# Side-chain choices in a minibinder against a putative quinol monooxygenase

The starting design was a helical minibinder of 64 residues that laid two of its helices against a putative quinol monooxygenase from Bacteroidota. Nothing here was measured: every structure and every effect on binding was predicted.

Target sequence: MNINLTAIIKSTEGNSDAMKALLLELLADSRKESACIQYDLHQDRENRNVFLFHEIWENQEGLDLHNSQPHIARFVSESVHIIDGPVIIHNTEKLA

Starting binder: SSSKKKSLKKFLETLKEEFSKNNGGSSEDFRKALESQAEYYVKQASSEEEREEIIRLFIEALEN

In silico complex, binder last:
């Protein structure tokens, strides 16, 4: 069954443009993964430091491979000084 | 599983290399990143055995 995730990433004050650039690079690489059905990036209109990924993965194996990709390691490293707290992940059931 | 463990080991090696390149080799930055990643991986574990193995691998990464 498809896996539906919402990931919430927050940048530190003054770093939203830098974070956006990193997240767009991550998006481009993630969309190349064969198991990636959807990988959409949204930015909160009021709090510009808040970003959301809405992701759909083909199955758990595909998501596991995604979590261990080199582009994930690069994002984690490059974002360490501009990320505000942990990435918040919701594994969701699509209701409608 | 053996495949998931192998992938995680490789990911942790790659993560260490990235921190050496991008962050001046800061051990504190690497530690913070590992703790965040460990929290995520542990949450996704399907069994207590898998959880324990994940924790062991992350601790090894911190020590090396």
């Amino acid at each position: 069954m498809n896996i539906n995730l919402t990931a919430i990433i927050k940048s530190t004050e003054g770093n939203s443009d830098a974070m956006k650039a990193l997240l767009l690079e991550l998006l481009a690489d993630s969309r190349k993964e064969s198991a990636c059905i959807q990988y959409d990036l949204h930015q909160d209109r009021e709090n510009r430091n808040v970003f959301l990924f809405h992701e759909i993965w083909e199955n758990q194996e595909g998501l596991d491979l995604h979590n261990s990709q080199p582009h994930i390691a690069r994002f984690v490293s490059e974002s360490v000084h501009i990320i505000d707290g942990p990435v918040i992940i919701h594994n969701t059931e699509k209701l409608a | 599983s053996s495949s998931k463990k192998k992938s995680l080991k490789k990911f942790l090696e790659t993560l260490k290399e990235e921190f050496s390149k991008n962050n001046g080799g800061s051990s504190e930055d690497f530690r913070k990143a590992l703790e965040s990643q460990a929290e995520y991986y542990v949450k996704q574990a399907s069994s207590e055995e898998e959880r324990e193995e994940i924790i062991r691998l992350f601790i090894e990464a911190l020590e090396n």

Binder helix 1 followed a helical stretch of the target, with Lys4 at target Asp64, Phe11 and Leu15 around target Ala73, and Asn22 at target Ser77. Helix 2 reached target His81 through Asp29, and target Asn67 through Tyr40 and Tyr41.

## The rim of the interface

The first mutant combined N22K and K32R. Binder Asn22 had hydrogen-bonded to target Ser77, while Lys32 had no lasting contact. Our model estimated that the pair diminished binding, so the starting design remained the incumbent, meaning the best design so far. Lys22 formed a salt bridge with target Glu78, and Arg32 reached target Val80 and His81. Contacts also shifted along helix 1, where Lys4 lost its salt bridge to target Asp64. That rearrangement may have offset the gains, but neither replacement could be blamed alone.

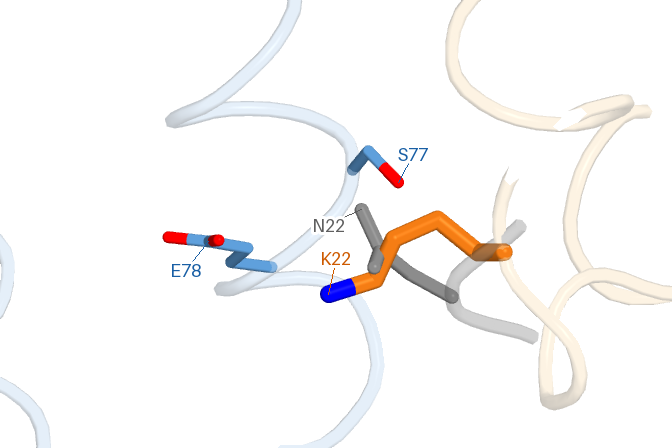
N22K beside target Ser77 and Glu78, with the old side chain in gray, the new one in orange and target residues in blue. Only one of the repeated predictions is pictured each time, with dashes for its possible hydrogen bonds; a bond that most other predictions lack is treated as absent in the text.

Next came T14N with Y40F. Binder Thr14 had rested on target Pro70 and Ala73, and Tyr40 had touched target Ile89 and hydrogen-bonded to Asn67. With these replacements, predicted binding appeared enhanced, and the mutant became the incumbent. Asn14 hydrogen-bonded to the backbone of target Ser68, and Phe40 settled against target Val87 and Ile89. Losing the hydroxyl plausibly suited the ring to that nonpolar patch, although the new bond at position 14 could have mattered as much.

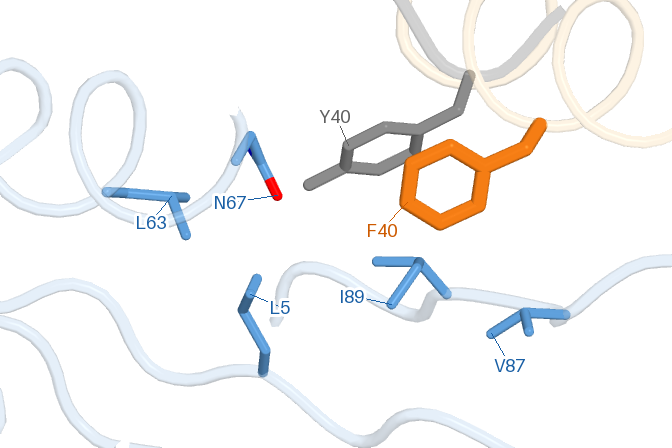
Y40F among target Leu63, Asn67, Val87 and Ile89.

K4R and K32R exchanged two binder lysines for arginines. In the incumbent, Lys4 only grazed target Gln60 and Asp64, and Lys32 lay against target Val80. The prediction amounted to a neutral change, and the incumbent stayed. Arg4 leaned on Asp64 and Arg32 kept the Val80 contact, which suggested that one long, positive side chain served about as well as another.

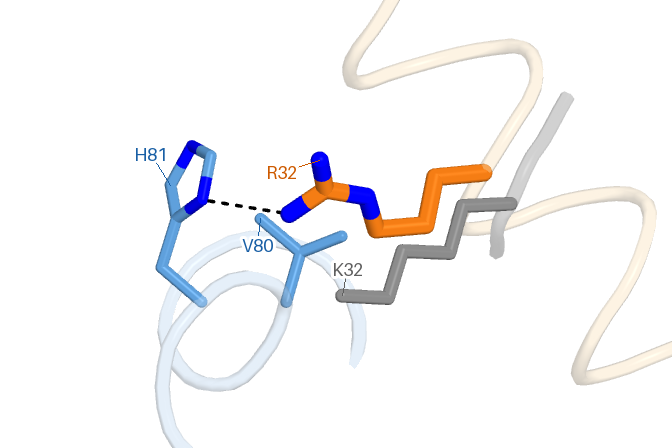
K32R next to target Val80 and His81.

Another mutant carried S7A, N22K and N23G. Binder Ser7 had hydrogen-bonded to the backbone of target Asp64, and Asn22 to target Ser77, while Asn23 had by then lost its initial hold on Ser77. This binder was predicted to engage the target more tightly than the incumbent did, and all three replacements were kept. Ala7 still sat against Asp64. Lys22 now lay along Ser77 and bonded to both its side chain and its backbone, instead of pairing with target Glu78. Gly23 made no steady contact, but its flexibility may have helped the loop accommodate that arrangement. The individual contributions were not separated.

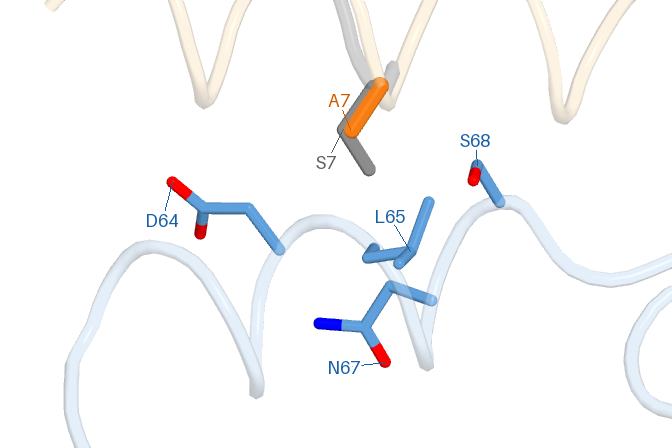
S7A with target Asp64, Leu65, Asn67 and Ser68.

## Helix 1 and its neighbours along target Asp64 to Ser77

E18H and F19T changed adjacent binder residues. Glu18 had spanned target Ala73, Arg74 and Ser77, and Phe19 had rested on Ser77. Our model estimated that they diminished binding greatly, and both were dropped. His18 retained Ala73 and Arg74 but not Ser77, which Thr19 hardly reached. Binder Phe40 also came off target Val87. Trading a large ring for a small, branched side chain may have altered how both helices sat.

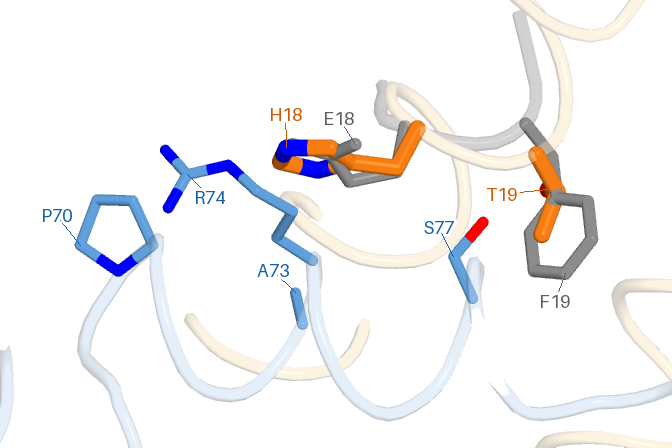
E18H and F19T facing target Pro70, Ala73, Arg74 and Ser77.

L15I was paired with A33M. Binder Leu15 had covered target Ala73 and Val76, and Ala33 had just brushed target Val76 and Val80. In their presence, modelled binding appeared sharply diminished. Locally little looked amiss: Ile15 kept both partners and added target Ser77, and Met33 reached Val76. However, binder Glu39 and Phe40 lost target Pro86 and Val87, respectively. Different branching at 15 or extra bulk at 33 could have displaced helix 2.

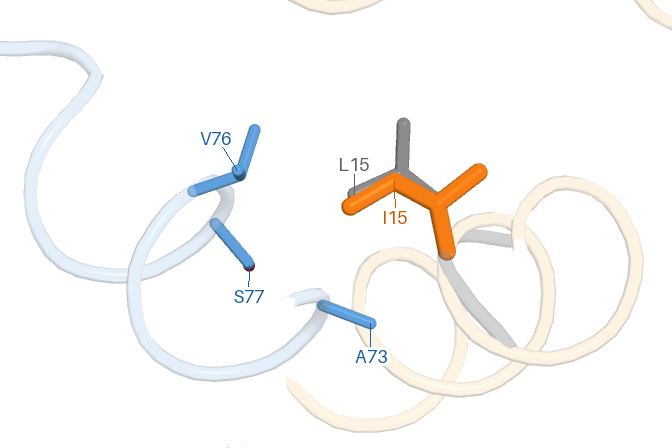
L15I against target Ala73, Val76 and Ser77.

K4R returned alongside Y41Q. Binder Lys4 now touched target Asp64 and made a backbone hydrogen bond to it, whereas Tyr41 only skimmed target Asn67. The computed result was a setback. Arg4 preserved the hydrogen bond, Gln41 found no stable partner, and binder Glu39 left target Pro86. Since K4R had been tolerated in an earlier pairing, the missing aromatic ring was the likelier cause.

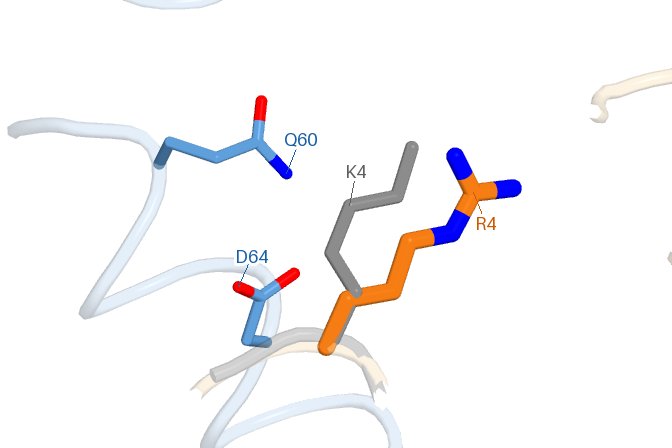
K4R near target Gln60 and Asp64.

A7D and Q37M replaced binder Ala7, which sat on target Asp64, and Gln37, which sat on target Val76. The resulting binder was expected to engage the target far less tightly than the incumbent did. Met37 still met Val76, but Asp7 put a negative charge beside Asp64, and binder Ser3 and Lys4 lost their hydrogen bonds to that residue. Repulsion between the carboxylates was the natural explanation, although A7D was not tested alone.

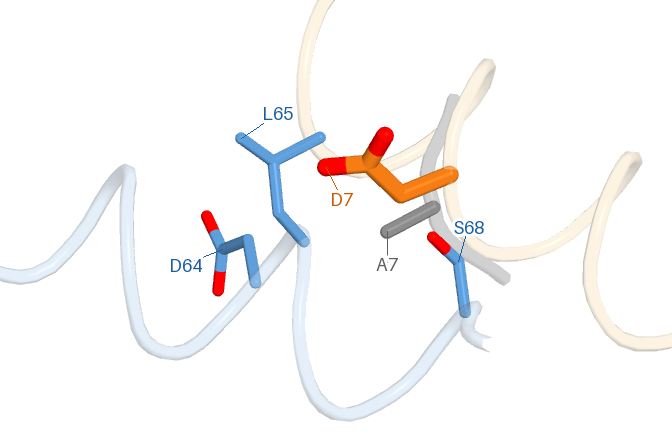
A7D beside target Asp64, Leu65 and Ser68.

A triple mutant brought together K4R, E18L and Q37L. Binder Lys4 had contacted target Asp64, Glu18 the target's Ala73, Arg74 and Ser77, and Gln37 its Val76. Our model estimated a large loss of binding. Arg4 gained a salt bridge to Asp64 and Leu37 held Val76, but Leu18 lost Arg74, and binder Ser3, Ala7 and Lys10 gave up contacts. Removing a negative charge near Arg74 may have cost more than the new salt bridge returned.

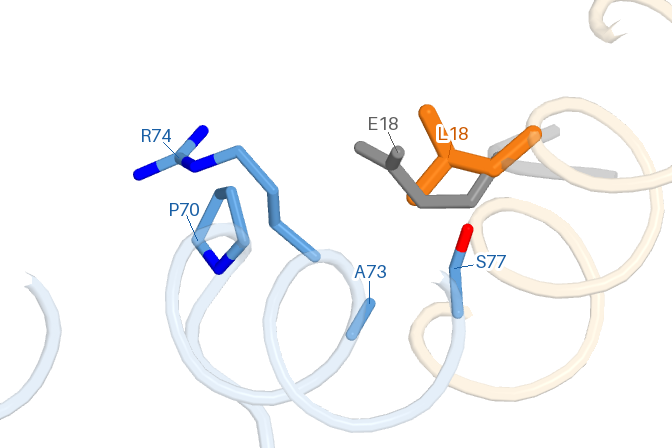
E18L with target Pro70, Ala73, Arg74 and Ser77.

S3N, A7S and F11L all fell early in helix 1. Binder Ser3 had hydrogen-bonded to target Asp64, Ala7 had rested on it, and Phe11 had stretched across target Ile72, Ala73 and Val76. With these replacements, predicted binding appeared diminished. Asn3 scarcely reached the target, Ser7 recovered its bond to the Asp64 backbone, and Leu11 touched only Ala73. Leucine was probably too small to cover the same nonpolar surface, though the other replacements may have contributed.

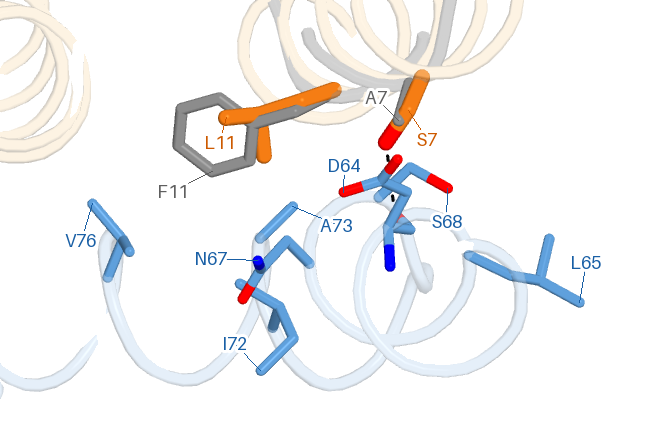
F11L and A7S along target Asp64, Ser68, Ile72, Ala73 and Val76.

E18L was also tried with A33G. Binder Glu18 had lain across target Ala73, Arg74 and Ser77, with Ala33 at the fringe of target Val76 and Val80. In summary, the prediction was a major setback. Leu18 kept the same partners this time and Gly33 remained marginal, so the local contacts did not explain it. The lost charge near Arg74, or glycine's tendency to loosen a helix, might have been responsible.

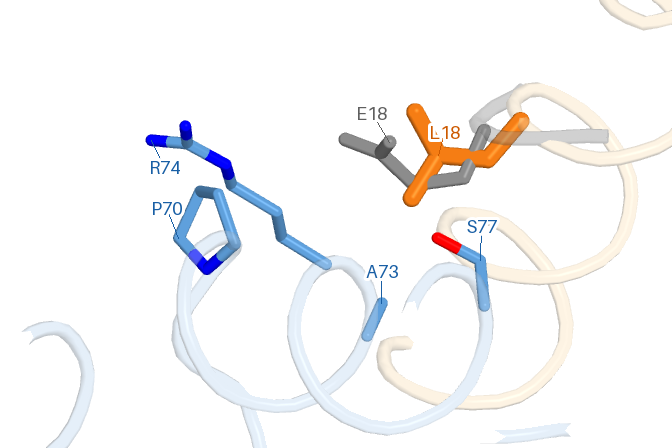
E18L opposite target Pro70, Ala73, Arg74 and Ser77.

E18D, F19R and E39F altered the same glutamate, along with binder Phe19 on target Ser77 and Glu39 on target Pro86. The binder bearing them was modelled as engaging the target much less tightly than the incumbent did. Asp18 hydrogen-bonded to Ser77 but no longer lay on target Ala73 or Arg74. Arg19 had no persistent contact, and Phe39 stayed on Pro86. Position 18 may have needed glutamate's length as well as its charge, but the loss of Phe19 confounded that reading.

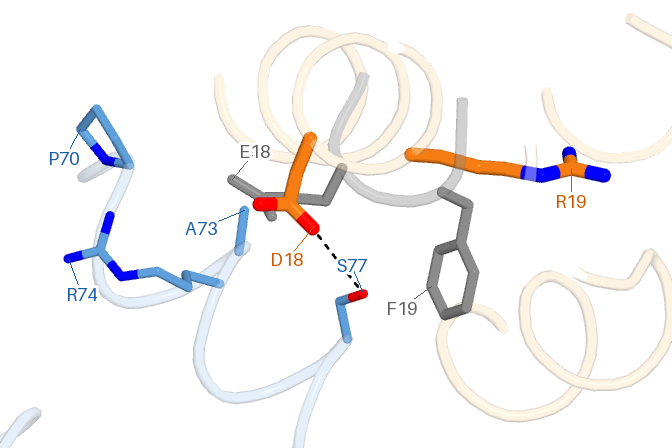
E18D and F19R near target Pro70, Ala73, Arg74 and Ser77.

## Helix 2 and the contacts around target Asn67 and Ser68

K4H, N14G and A33N spanned both helices. Binder Lys4 had bonded to target Asp64 and Asn14 to the backbone of target Ser68, while Ala33 lightly touched target Val76 and Val80. Our model estimated that binding fell steeply. It could not place this binder with confidence, so no contacts were available to explain the result. On general grounds, glycine would have removed the Asn14 side-chain bond and could have destabilized helix 1.

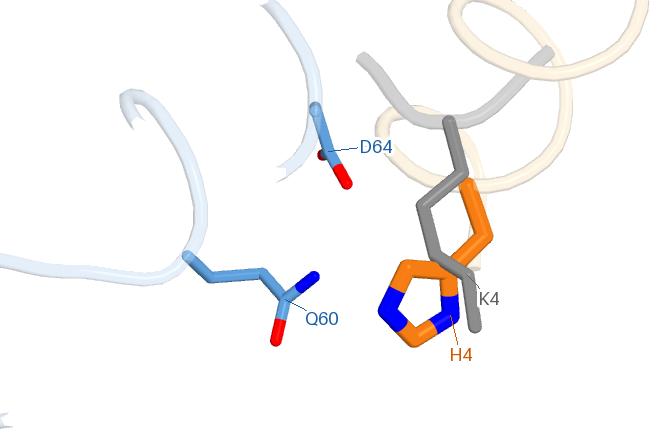
K4H with target Gln60 and Asp64.

S36I and Y41W changed two binder residues that made only glancing contact, Ser36 with target Gly85 and Pro86, and Tyr41 with target Asn67. In their presence, computed binding appeared enhanced, and this mutant became the incumbent. Ile36 rested on Pro86 and Trp41 on Asn67, while binder Lys4 kept its hydrogen bond to target Asp64 but lost its packing there. Larger, more hydrophobic side chains likely filled space at these edges, though either replacement could have supplied most of the gain.

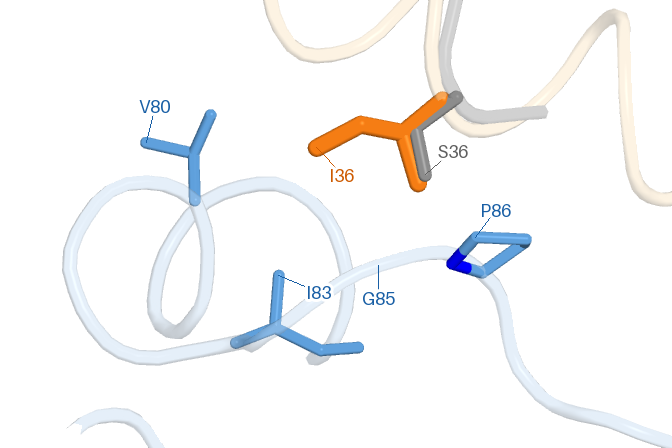
S36I beside target Val80, Ile83, Gly85 and Pro86.

K10Q came with E52Q. Binder Lys10 had leaned on target Ser68, and Glu52, on helix 3, had no regular target contact. The predicted change was neutral, and neither was carried forward. Gln10 still met Ser68 and Gln52 stayed out of the interface, suggesting that the contact at position 10 did not depend on a positive charge.

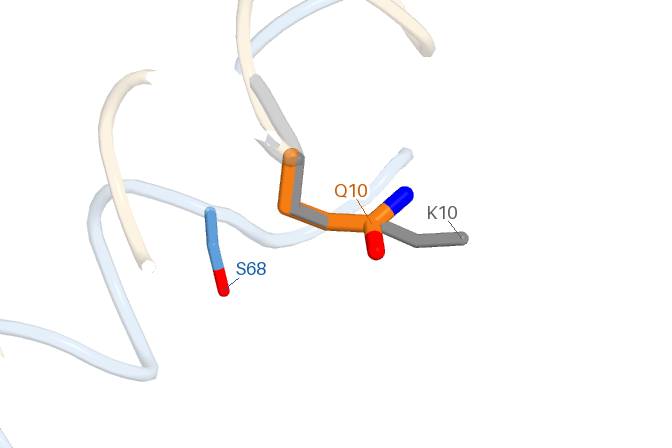
K10Q next to target Ser68.

K4N, A33N and F40Y were tested together. Binder Lys4 had its backbone bond to target Asp64, Ala33 grazed target Val76 and Val80, and Phe40 covered target Val87 and Ile89. This binder was predicted to hold the target far less tightly than the incumbent did. Asn4 lost the bond, Asn33 pressed against both valines, and Tyr40 kept only Ile89. Placing polar groups at two nonpolar patches probably carried a cost for shedding water, with no new hydrogen bond to the target to repay it.

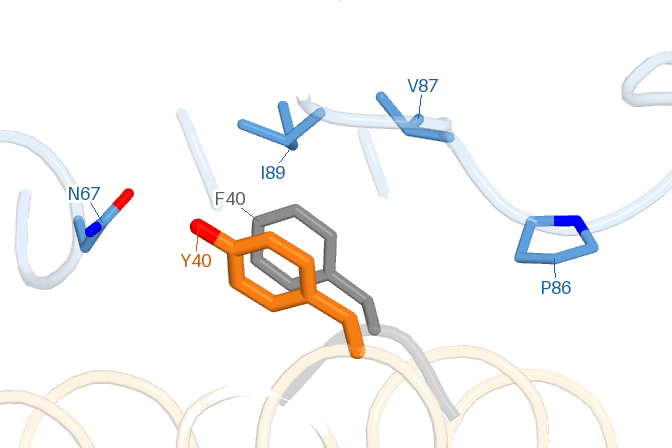
F40Y among target Asn67, Pro86, Val87 and Ile89.

## The interface as a whole

The best design carried S7A, T14N, N22K, N23G, S36I, Y40F and Y41W. It was predicted to bind far better than the starting design, and its interface was modelled with confidence.

Final binder: SSSKKKALKKFLENLKEEFSKKGGGSSEDFRKALEIQAEFWVKQASSEEEREEIIRLFIEALEN

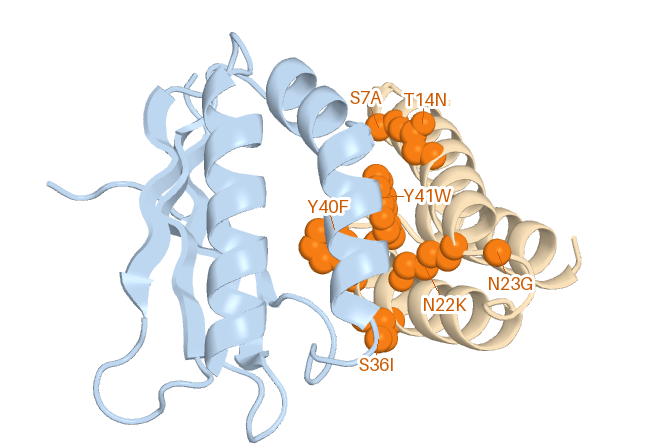
The final complex, with the target in pale blue, the binder in pale orange and side chains that differ from the start as orange spheres.

Because replacements came in groups, the preferences at single positions remained inferences. On binder helix 1, the predictions favored a hydrophobic center, with Phe11 and Leu15 over the patch formed by target Ile72, Ala73 and Val76, and Phe19 on target Ser77 and Val80. Around it they favored Ser3 and a small, uncharged residue at 7 facing target Asp64, Asn14 bonding to the target's Ser68 backbone, Glu18 beside target Arg74, and Lys22 on target Ser77, accompanied by Gly23.

On helix 2, they favored nonpolar bulk, with Ile36 on target Pro86, Phe40 on target Val87 and Ile89, and Trp41 on target Asn67, while position 33 did best left as alanine. Conservative replacements at binder positions 10 and 32 could be tolerated. The predictions argued against an acidic residue at 7, smaller or nonaromatic substitutes for the interface rings, glycine within the helices, and any of the tested departures from Leu15 or Glu18.